# Nanobody design against an excisionase-family DNA binding domain-containing protein from Kytococcus

Target sequence: MSTQIPTPSRDWLAPDAAAEHLNVSPRTLRRMVSEGRIPAYRLGPRLIRFDVADLDAALRPIPTVGGGAR

Starting nanobody, numbered sequentially along the chain: QVQLQESGGGLVQPGGSLRLSCAASGDISSIIAVGWYRQAPGHQRELVAVKFSGGTIEYTESVKGRFTISRDNARKMVYLQMNSLKPEDTAVYYCNAGVERSSRTTDPLEQYWGQGTQVTVSS

In silico complex, binder last:
């Protein structure tokens, strides 16, 4: 049995789980969405989901550990 | 641009099975979510099943264990296998697809709907 090359997959979270993933309140998540920091995927009349990759990307990289020295 | 055409509806007895098909045309590689909704007379359109890229699948409670959504990209098809049908499943069934927009927006999905196919379950 040969080893498979890992394939990136998209993972999806409902709003409460997305807020928990970011360690923010649901209200803070809603503000981030309204500010355009995190896309909210709306399907049909009521379904809202978040791509985990977008949540991870919303965690700003600044300052980096190395950059904080100055 | 995606167009959706449903087929496979019809009259079936309680306990029977139907397979709905949804033919997609256009750029289906950008479809990241497919779903089935249904609407009975006098009711709002409601979710039946949705399948996201990456494999996440969700069903409304009343159809869990009886209905199965699937997607065949090679044939450009979305299916809904409906088993153990009940009179309460009588409705027009609509195929739905969410296409990811090419640029980031606050609403990254553009949605497309088919015309619907009638499913009637009667004793």
């Amino acid at each position: 049995m040969s080893t498979q090359i890992p394939t990136p997959s998209r993972d999806w979270l409902a709003p409460d789980a997305a807020a928990e993933h970011l360690n923010v309140s649901p209200r803070t998540l809603r503000r981030m969405v309204s500010e355009g920091r995190i896309p909210a995927y709306r399907l049909g009349p009521r379904l809202i989901r978040f791509d985990v990759a977008d949540l991870d990307a919303a965690l700003r990289p600044i300052p980096t550990v190395g950059g904080g020295a100055r | 641009q995606v167009q959706l055409q449903e087929s496979g509806g019809g009259l079936v007895q309680p306990g029977g099975s139907l397979r709905l098909s949804c033919a997609a045309s256009g750029d289906i590689s950008s479809i990241i979510a497919v779903g089935w909704y249904r609407q009975a007379p006098g009711h709002q359109r409601e979710l039946v099943a949705v399948k996201f890229s990456g494999g996440t699948i969700e069903y409304t409670e009343s159809v869990k264990g009886r209905f199965t959504i699937s997607r065949d990209n090679a044939r450009k098809m979305v299916y809904l296998q409906m088993n153990s049908l009940k009179p309460e499943d009588t409705a027009v069934y609509y195929c739905n697809a969410g296409v990811e927009r090419s640029s980031r927006t606050t609403d990254p999905l553009e949605q497309y709907w088919g015309q619907g196919t009638q499913v009637t379950v009667s004793s």

All structures and binding effects described here are computed, and none has been measured.

## Step 1: R104I+L109P

Both substitutions fall in the nanobody's CDR3, where R104 grazes target P39 and L109 rests against target Y41 and L43. Predicted binding is much weaker than for the starting design, which is retained. The variant has no reliable placement on the target, so its contacts are unknown. Proline shortens a hydrophobic contact and restricts the backbone, which may be the cause, although the loss of arginine could also matter.

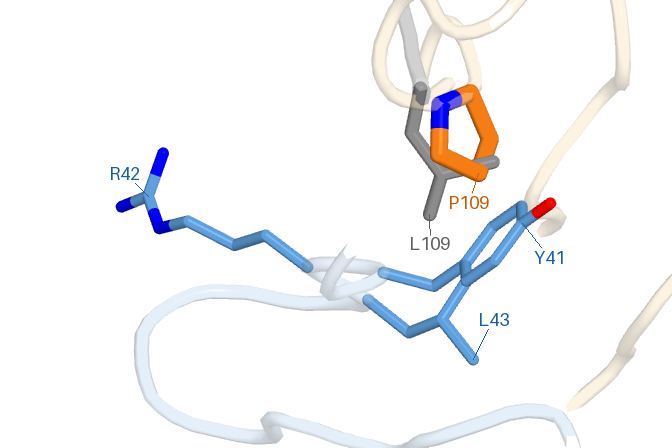
L109P beside target Y41, R42 and L43, with the old side chain in gray, the new one in orange and target residues in blue. In every panel, a dashed line is a polar contact in that particular model; the description keeps to bonds found in a majority of the models.

## Step 2: A33M+T105W

Binder A33, in CDR1, lies against target L43, while T105, in CDR3, only brushes target P39. The pair is predicted to weaken binding greatly and is discarded. No dependable bound arrangement emerges. Both replacements are considerably larger, so crowding at either position is a plausible reason.

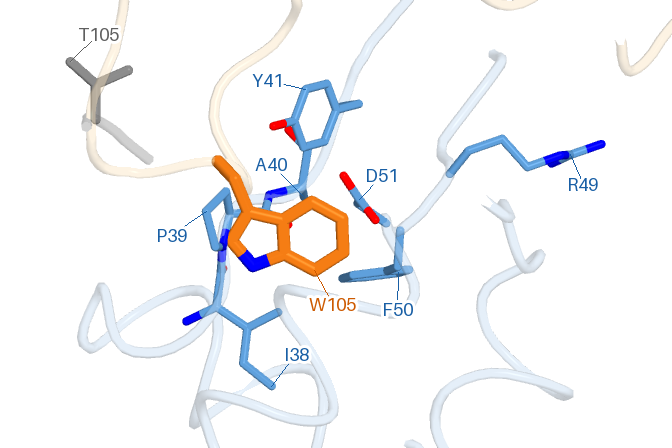
T105W overlaid on the earlier design's pose, near target I38, P39, A40 and Y41.

## Step 3: E58R+D107L

In CDR2, binder E58 forms a salt bridge with target R49. D107, in CDR3, makes marginal contact with target A40 and R42. This variant ranks far lower than the starting design, and its position on the target is uncertain. The substitutions remove acids near target arginines, and E58R would turn an attraction into a repulsion. A poorer charge match is the likely explanation.

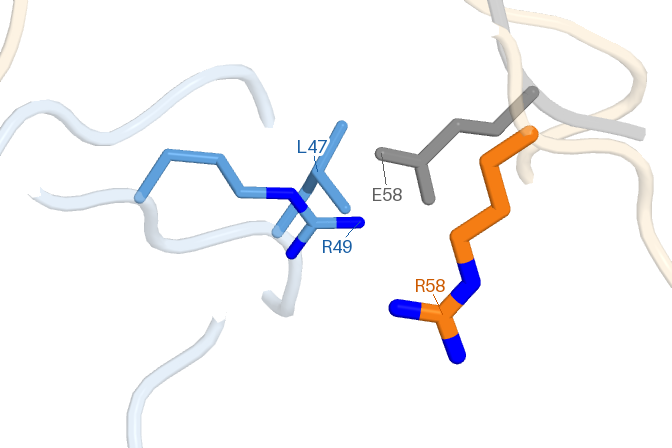
E58R with target L47 and R49.

## Step 4: T106G+P108F

Within CDR3, T106 lightly touches target V33, G36 and A40, and P108 sits against target P39, A40 and Y41. Predicted binding is weaker, so the starting design stays.

Binder G106 makes no persistent contact, and F108 keeps target P39 and Y41 but loses A40. Elsewhere, binder N96 meets target L43 and binder D107 gains a salt bridge with target R42. These gains may not offset a more flexible loop or the poorer fit of a bulky ring near target A40.

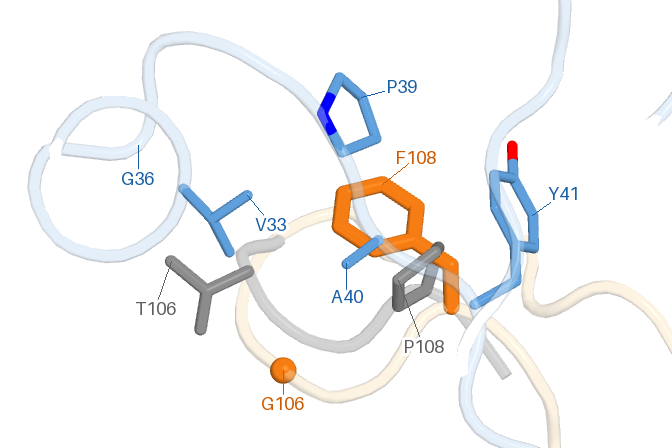
T106G+P108F near target V33, G36, P39, A40 and Y41.

## Step 5: P108L+L109Y

These CDR3 neighbors cover adjoining parts of the target: P108 contacts target P39, A40 and Y41, and L109 contacts target Y41 and L43. The variant ranks lower and is not kept.

Binder L108 has no lasting hold on the target. Y109 lies against target Y41 and R42 and hydrogen bonds to the R42 backbone, but no longer reaches L43. Larger side chains seem to shift this segment, giving up close packing for a polar contact.

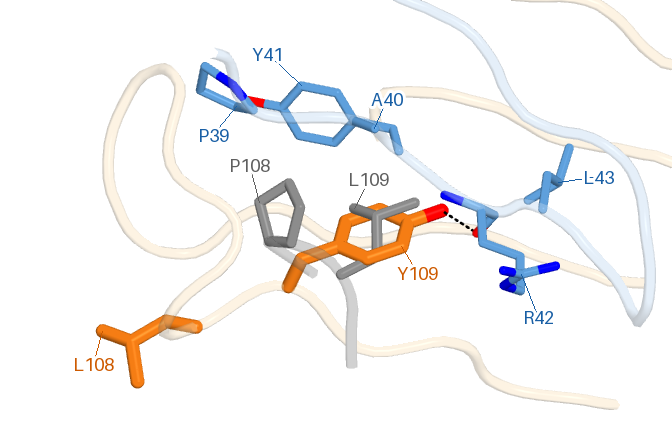
P108L+L109Y along target P39 to L43.

## Step 6: E100S+Q111N

Binder E100, in CDR3, forms a salt bridge with target R10 and a hydrogen bond with target Y41. Later in the same loop, Q111 hydrogen bonds to the backbone of target R42 and G44 and rests on L43. Shortening both is predicted to weaken binding, leaving the starting design ahead. The modelled complex is too uncertain to assign contacts. Serine lacks glutamate's charge and reach, which could account for the result, but this step cannot separate the substitutions.

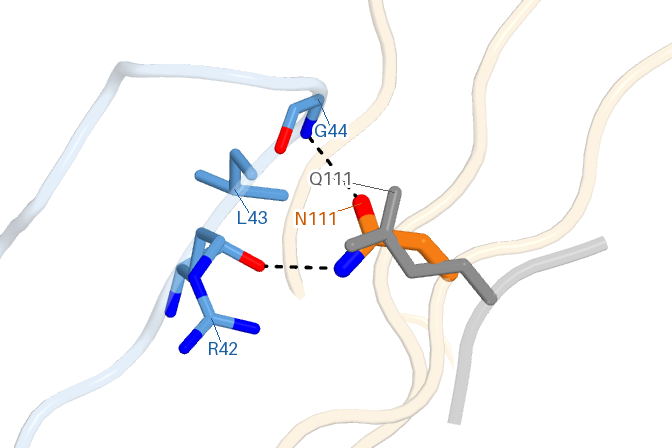
Q111N beside target R42, L43 and G44.

## Step 7: T56D+P108A

Binder T56, in CDR2, has no consistent target contact, whereas P108 lies on target P39, A40 and Y41. Predicted binding is stronger, and this variant becomes the best design so far.

Binder D56 contacts target W12 and forms a salt bridge with target R49. A108 stays against target Y41 and makes a backbone-to-backbone hydrogen bond with target A40. Binder N96 and T106 also gain contacts, with target L43 and S34 respectively. Alanine has the backbone NH that proline lacks and may let the chains approach more closely than phenylalanine or leucine does. The added acid could contribute as well.

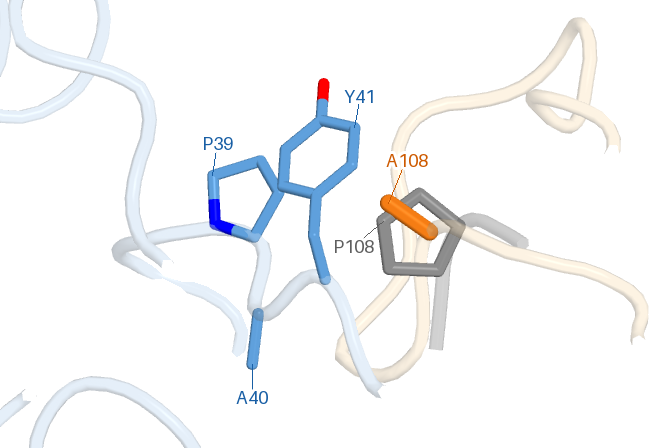
P108A against target P39, A40 and Y41.

## Step 8: D107S+A108D

In CDR3, D107 skims target A40 and R42, next to A108 with its backbone bond to target A40 and its contact with Y41. The substitutions are predicted to weaken binding sharply, and the step 7 design is retained.

Binder S107 makes only faint contacts. D108 loses both of alanine's interactions and merely grazes target R42. Binder L109 gains contact with target R42, while T106 leaves target S34. Aspartate is costly to shield from water and probably suits the close approach to target A40 and Y41 poorly.

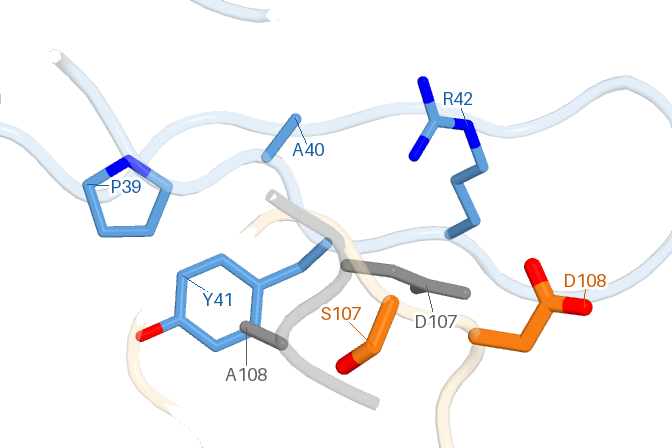
D107S+A108D near target P39, A40, Y41 and R42.

## Step 9: I32F+F52M

Binder I32, in CDR1, contacts target W12 and Y41. F52, in CDR2, now lies against target W12, L47 and R49. The variant ranks lower than the best design so far and is set aside.

F32 keeps the same partners, but M52 loses target L47. Also lost are the contacts of binder A33 with target L43 and binder L47 with target L47, along with the backbone hydrogen bond from binder S53 to target W12. Flexible methionine may support this patch less well than a flat ring, or the larger F32 may displace its neighbors.

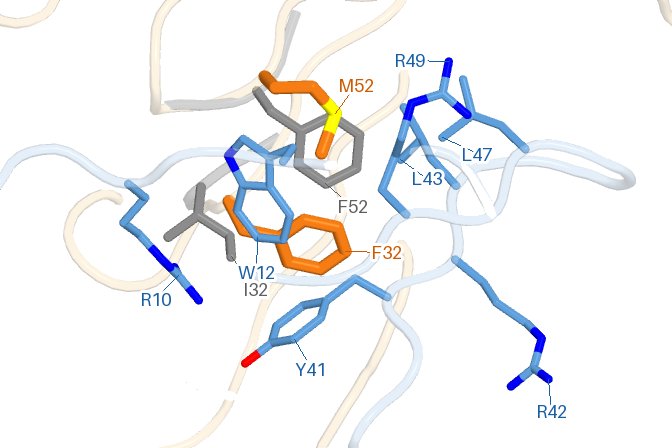
I32F+F52M around target W12, Y41, L47 and R49.

## Step 10: I32K+N96T

Binder I32 rests on the rings of target W12 and Y41, and N96, at the base of CDR3, touches target L43. Together the substitutions are predicted to strengthen binding, and both are carried forward.

K32 and T96 keep those partners, and binder framework residue Y37 gains packing against target L43. However, binder A33 loses target L43, and D56 loses target W12 and the salt bridge with R49. Threonine's methyl group may suit a neighboring leucine better than an amide does, and lysine's hydrocarbon stem can lie against aromatic rings. Still, the contacts do not clearly explain the gain.

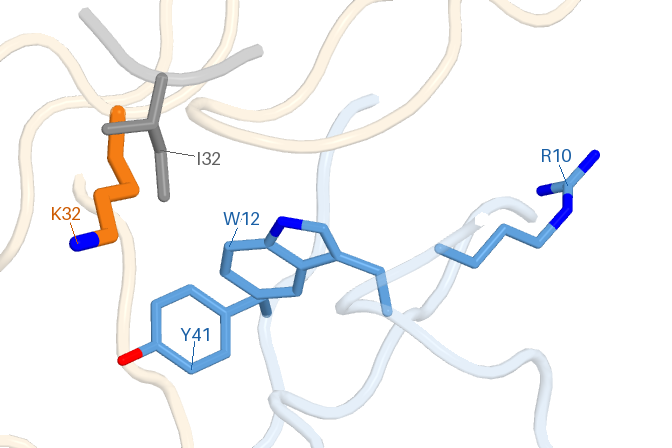
I32K near target R10, W12 and Y41.

## Step 11: E110D+Q111N

Binder E110, in CDR3, has no regular partner on the target. Q111 bonds to the backbone of target R42 and G44 and contacts L43. Predicted binding is weaker, so the step 10 design stands.

D110 remains unengaged, and N111 preserves glutamine's interactions. Farther away, binder S53 loses its bond to target W12 and E100 loses its packing on target Y41, while D56 regains target W12. A small shift of the whole nanobody is possible, since the local contacts offer no explanation.

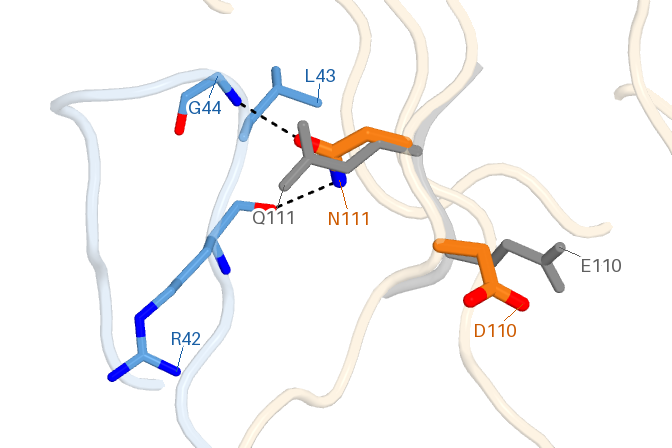
E110D+Q111N near target R42, L43 and G44.

## Step 12: E100R+A108G

Both CDR3 residues lean on target Y41. E100 also hydrogen bonds to it, and A108 bonds to the backbone of target A40. The variant ranks far lower and is dropped. No credible binding mode is found. Arginine reverses the charge at a position that earlier paired with target R10, while glycine removes a packing methyl group and loosens the backbone. Either change could unsettle CDR3.

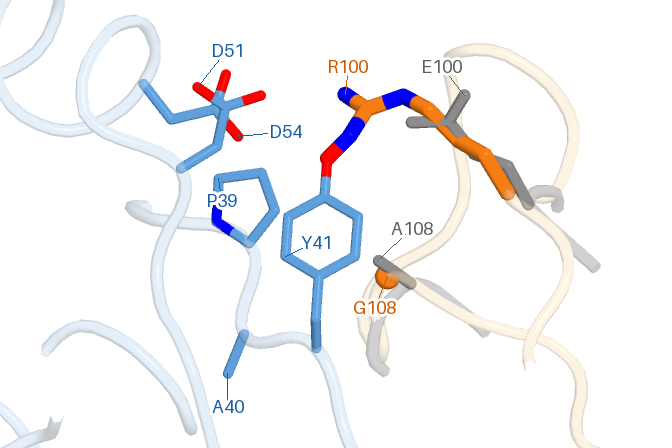
E100R+A108G near target P39, A40, Y41, D51 and D54.

## Step 13: S53R+D56R

In CDR2, S53 makes a backbone hydrogen bond with target W12, and D56 now touches target S9. Predicted binding is much weaker, and the best design so far is unchanged. The variant does not settle into a well-defined complex. Long, positive side chains probably fit poorly near target R10 and R49, through repulsion, bulk or both.

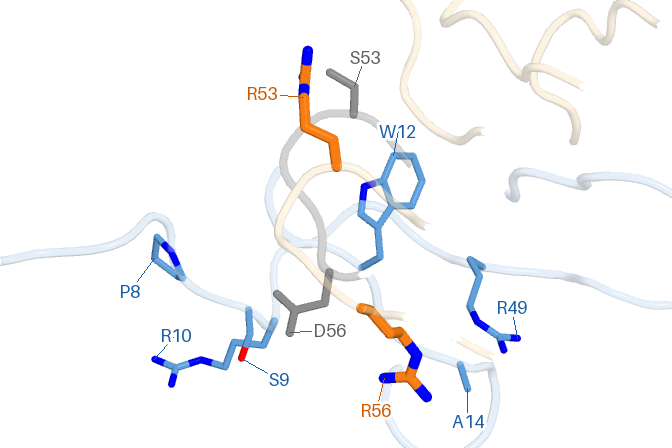
S53R+D56R near target S9, R10, W12 and R49.

## Step 14: F52H+L109V

Binder F52, in CDR2, contacts target W12, L47 and R49, while L109, in CDR3, rests on target Y41. These substitutions are predicted to weaken binding severely and are not adopted. The bound orientation is unresolved. Histidine is more polar than phenylalanine and valine is shorter than leucine, so hydrophobic packing may suffer at both sites.

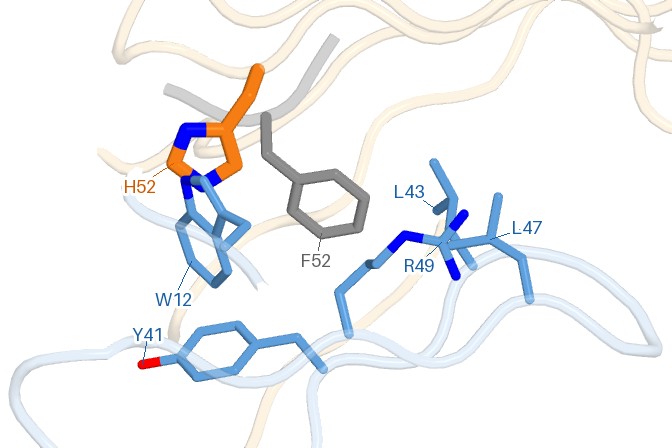
F52H superimposed on the earlier design's pose, among target W12, Y41, L43, L47 and R49.

## Step 15: K32I+I57P

Binder K32, in CDR1, lies against target W12 and Y41. I57, in CDR2, makes no sustained target contact. The variant ranks higher and replaces the step 10 design.

The restored I32 contacts the same rings, and P57 remains unengaged. Binder R104 now comes close to the like-charged target R10, which would not be expected to help. Isoleucine may suit the aromatic patch better, or proline may stiffen CDR2, but the contacts do not settle the matter. With position 32 back to isoleucine, the predicted advance over step 7 rests on I57P+N96T.

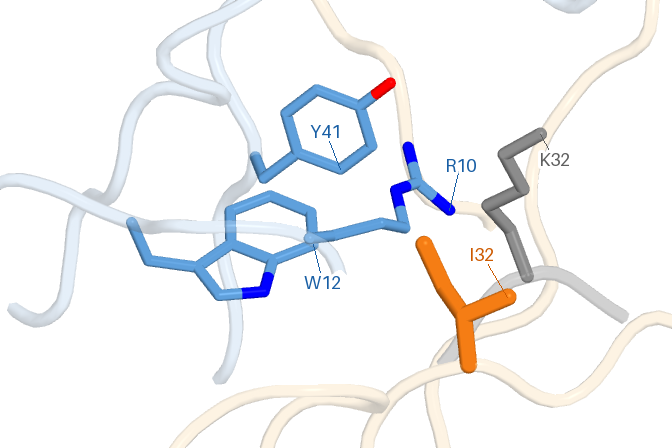
K32I beside target R10, W12 and Y41.

## Step 16: S53T+Q111N

Binder S53, in CDR2, bonds through its backbone to target W12. Q111, in CDR3, bonds to the backbone of target R42 and G44 and touches L43. Predicted binding is essentially unchanged, and the step 15 design is kept.

T53 and N111 preserve all of these interactions. A backbone bond need not depend on the side chain, and the shorter amide evidently still reaches the target. This suggests that Q111N was not the main liability in steps 6 and 11, although it is never tested alone.

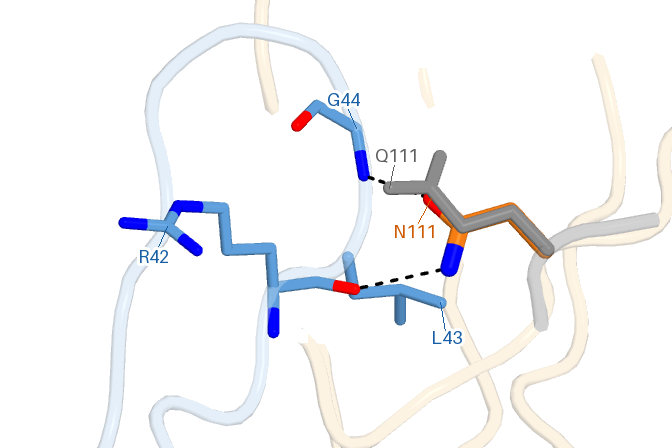
Q111N with target R42, L43 and G44.

## Final design and target preferences

The best design overall comes from step 15. It carries T56D+I57P+N96T+P108A, and its predicted binding is much stronger than that of the starting nanobody, with a well-defined modelled interface.

Final sequence: QVQLQESGGGLVQPGGSLRLSCAASGDISSIIAVGWYRQAPGHQRELVAVKFSGGDPEYTESVKGRFTISRDNARKMVYLQMNSLKPEDTAVYYCTAGVERSSRTTDALEQYWGQGTQVTVSS

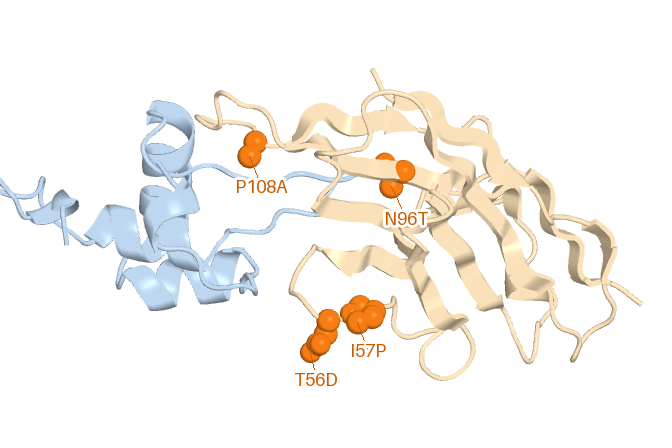
The whole final complex, with the target in pale blue, the binder in pale orange and side chains that differ from the start as orange spheres.

The predictions favor a binder that follows the target loop from P39 to P45, combining backbone hydrogen bonds with compact packing. Binder A108 bonds to the backbone of target A40, Q111 to that of R42 and G44, and framework Y37 to that of L43. Binder T96 adds packing on target L43, and framework W113 on G44. Alanine is the preferred residue at binder position 108, while either amide appears acceptable at 111.

The target's aromatic and hydrophobic surface is best matched by nonpolar side chains: binder I32 against target W12 and Y41, L109 against Y41, and F52 against W12, L47 and R49. Binder L47 and V50 also cover target L47, and serine or threonine at binder position 53 maintains the backbone bond to target W12.

Charges are favored in complementary pairs, with binder E58 facing target R49, E100 facing target R10, and R104 facing target D54 despite its proximity to R10. E100 and R104 also hydrogen bond to target Y41.

The predictions disfavor variants with arginine at binder positions 53, 56, 58 or 100, replacements for F52 or L109, and bulky, acidic or glycine residues at 108. Because every step pairs substitutions, these position-specific preferences remain inferences.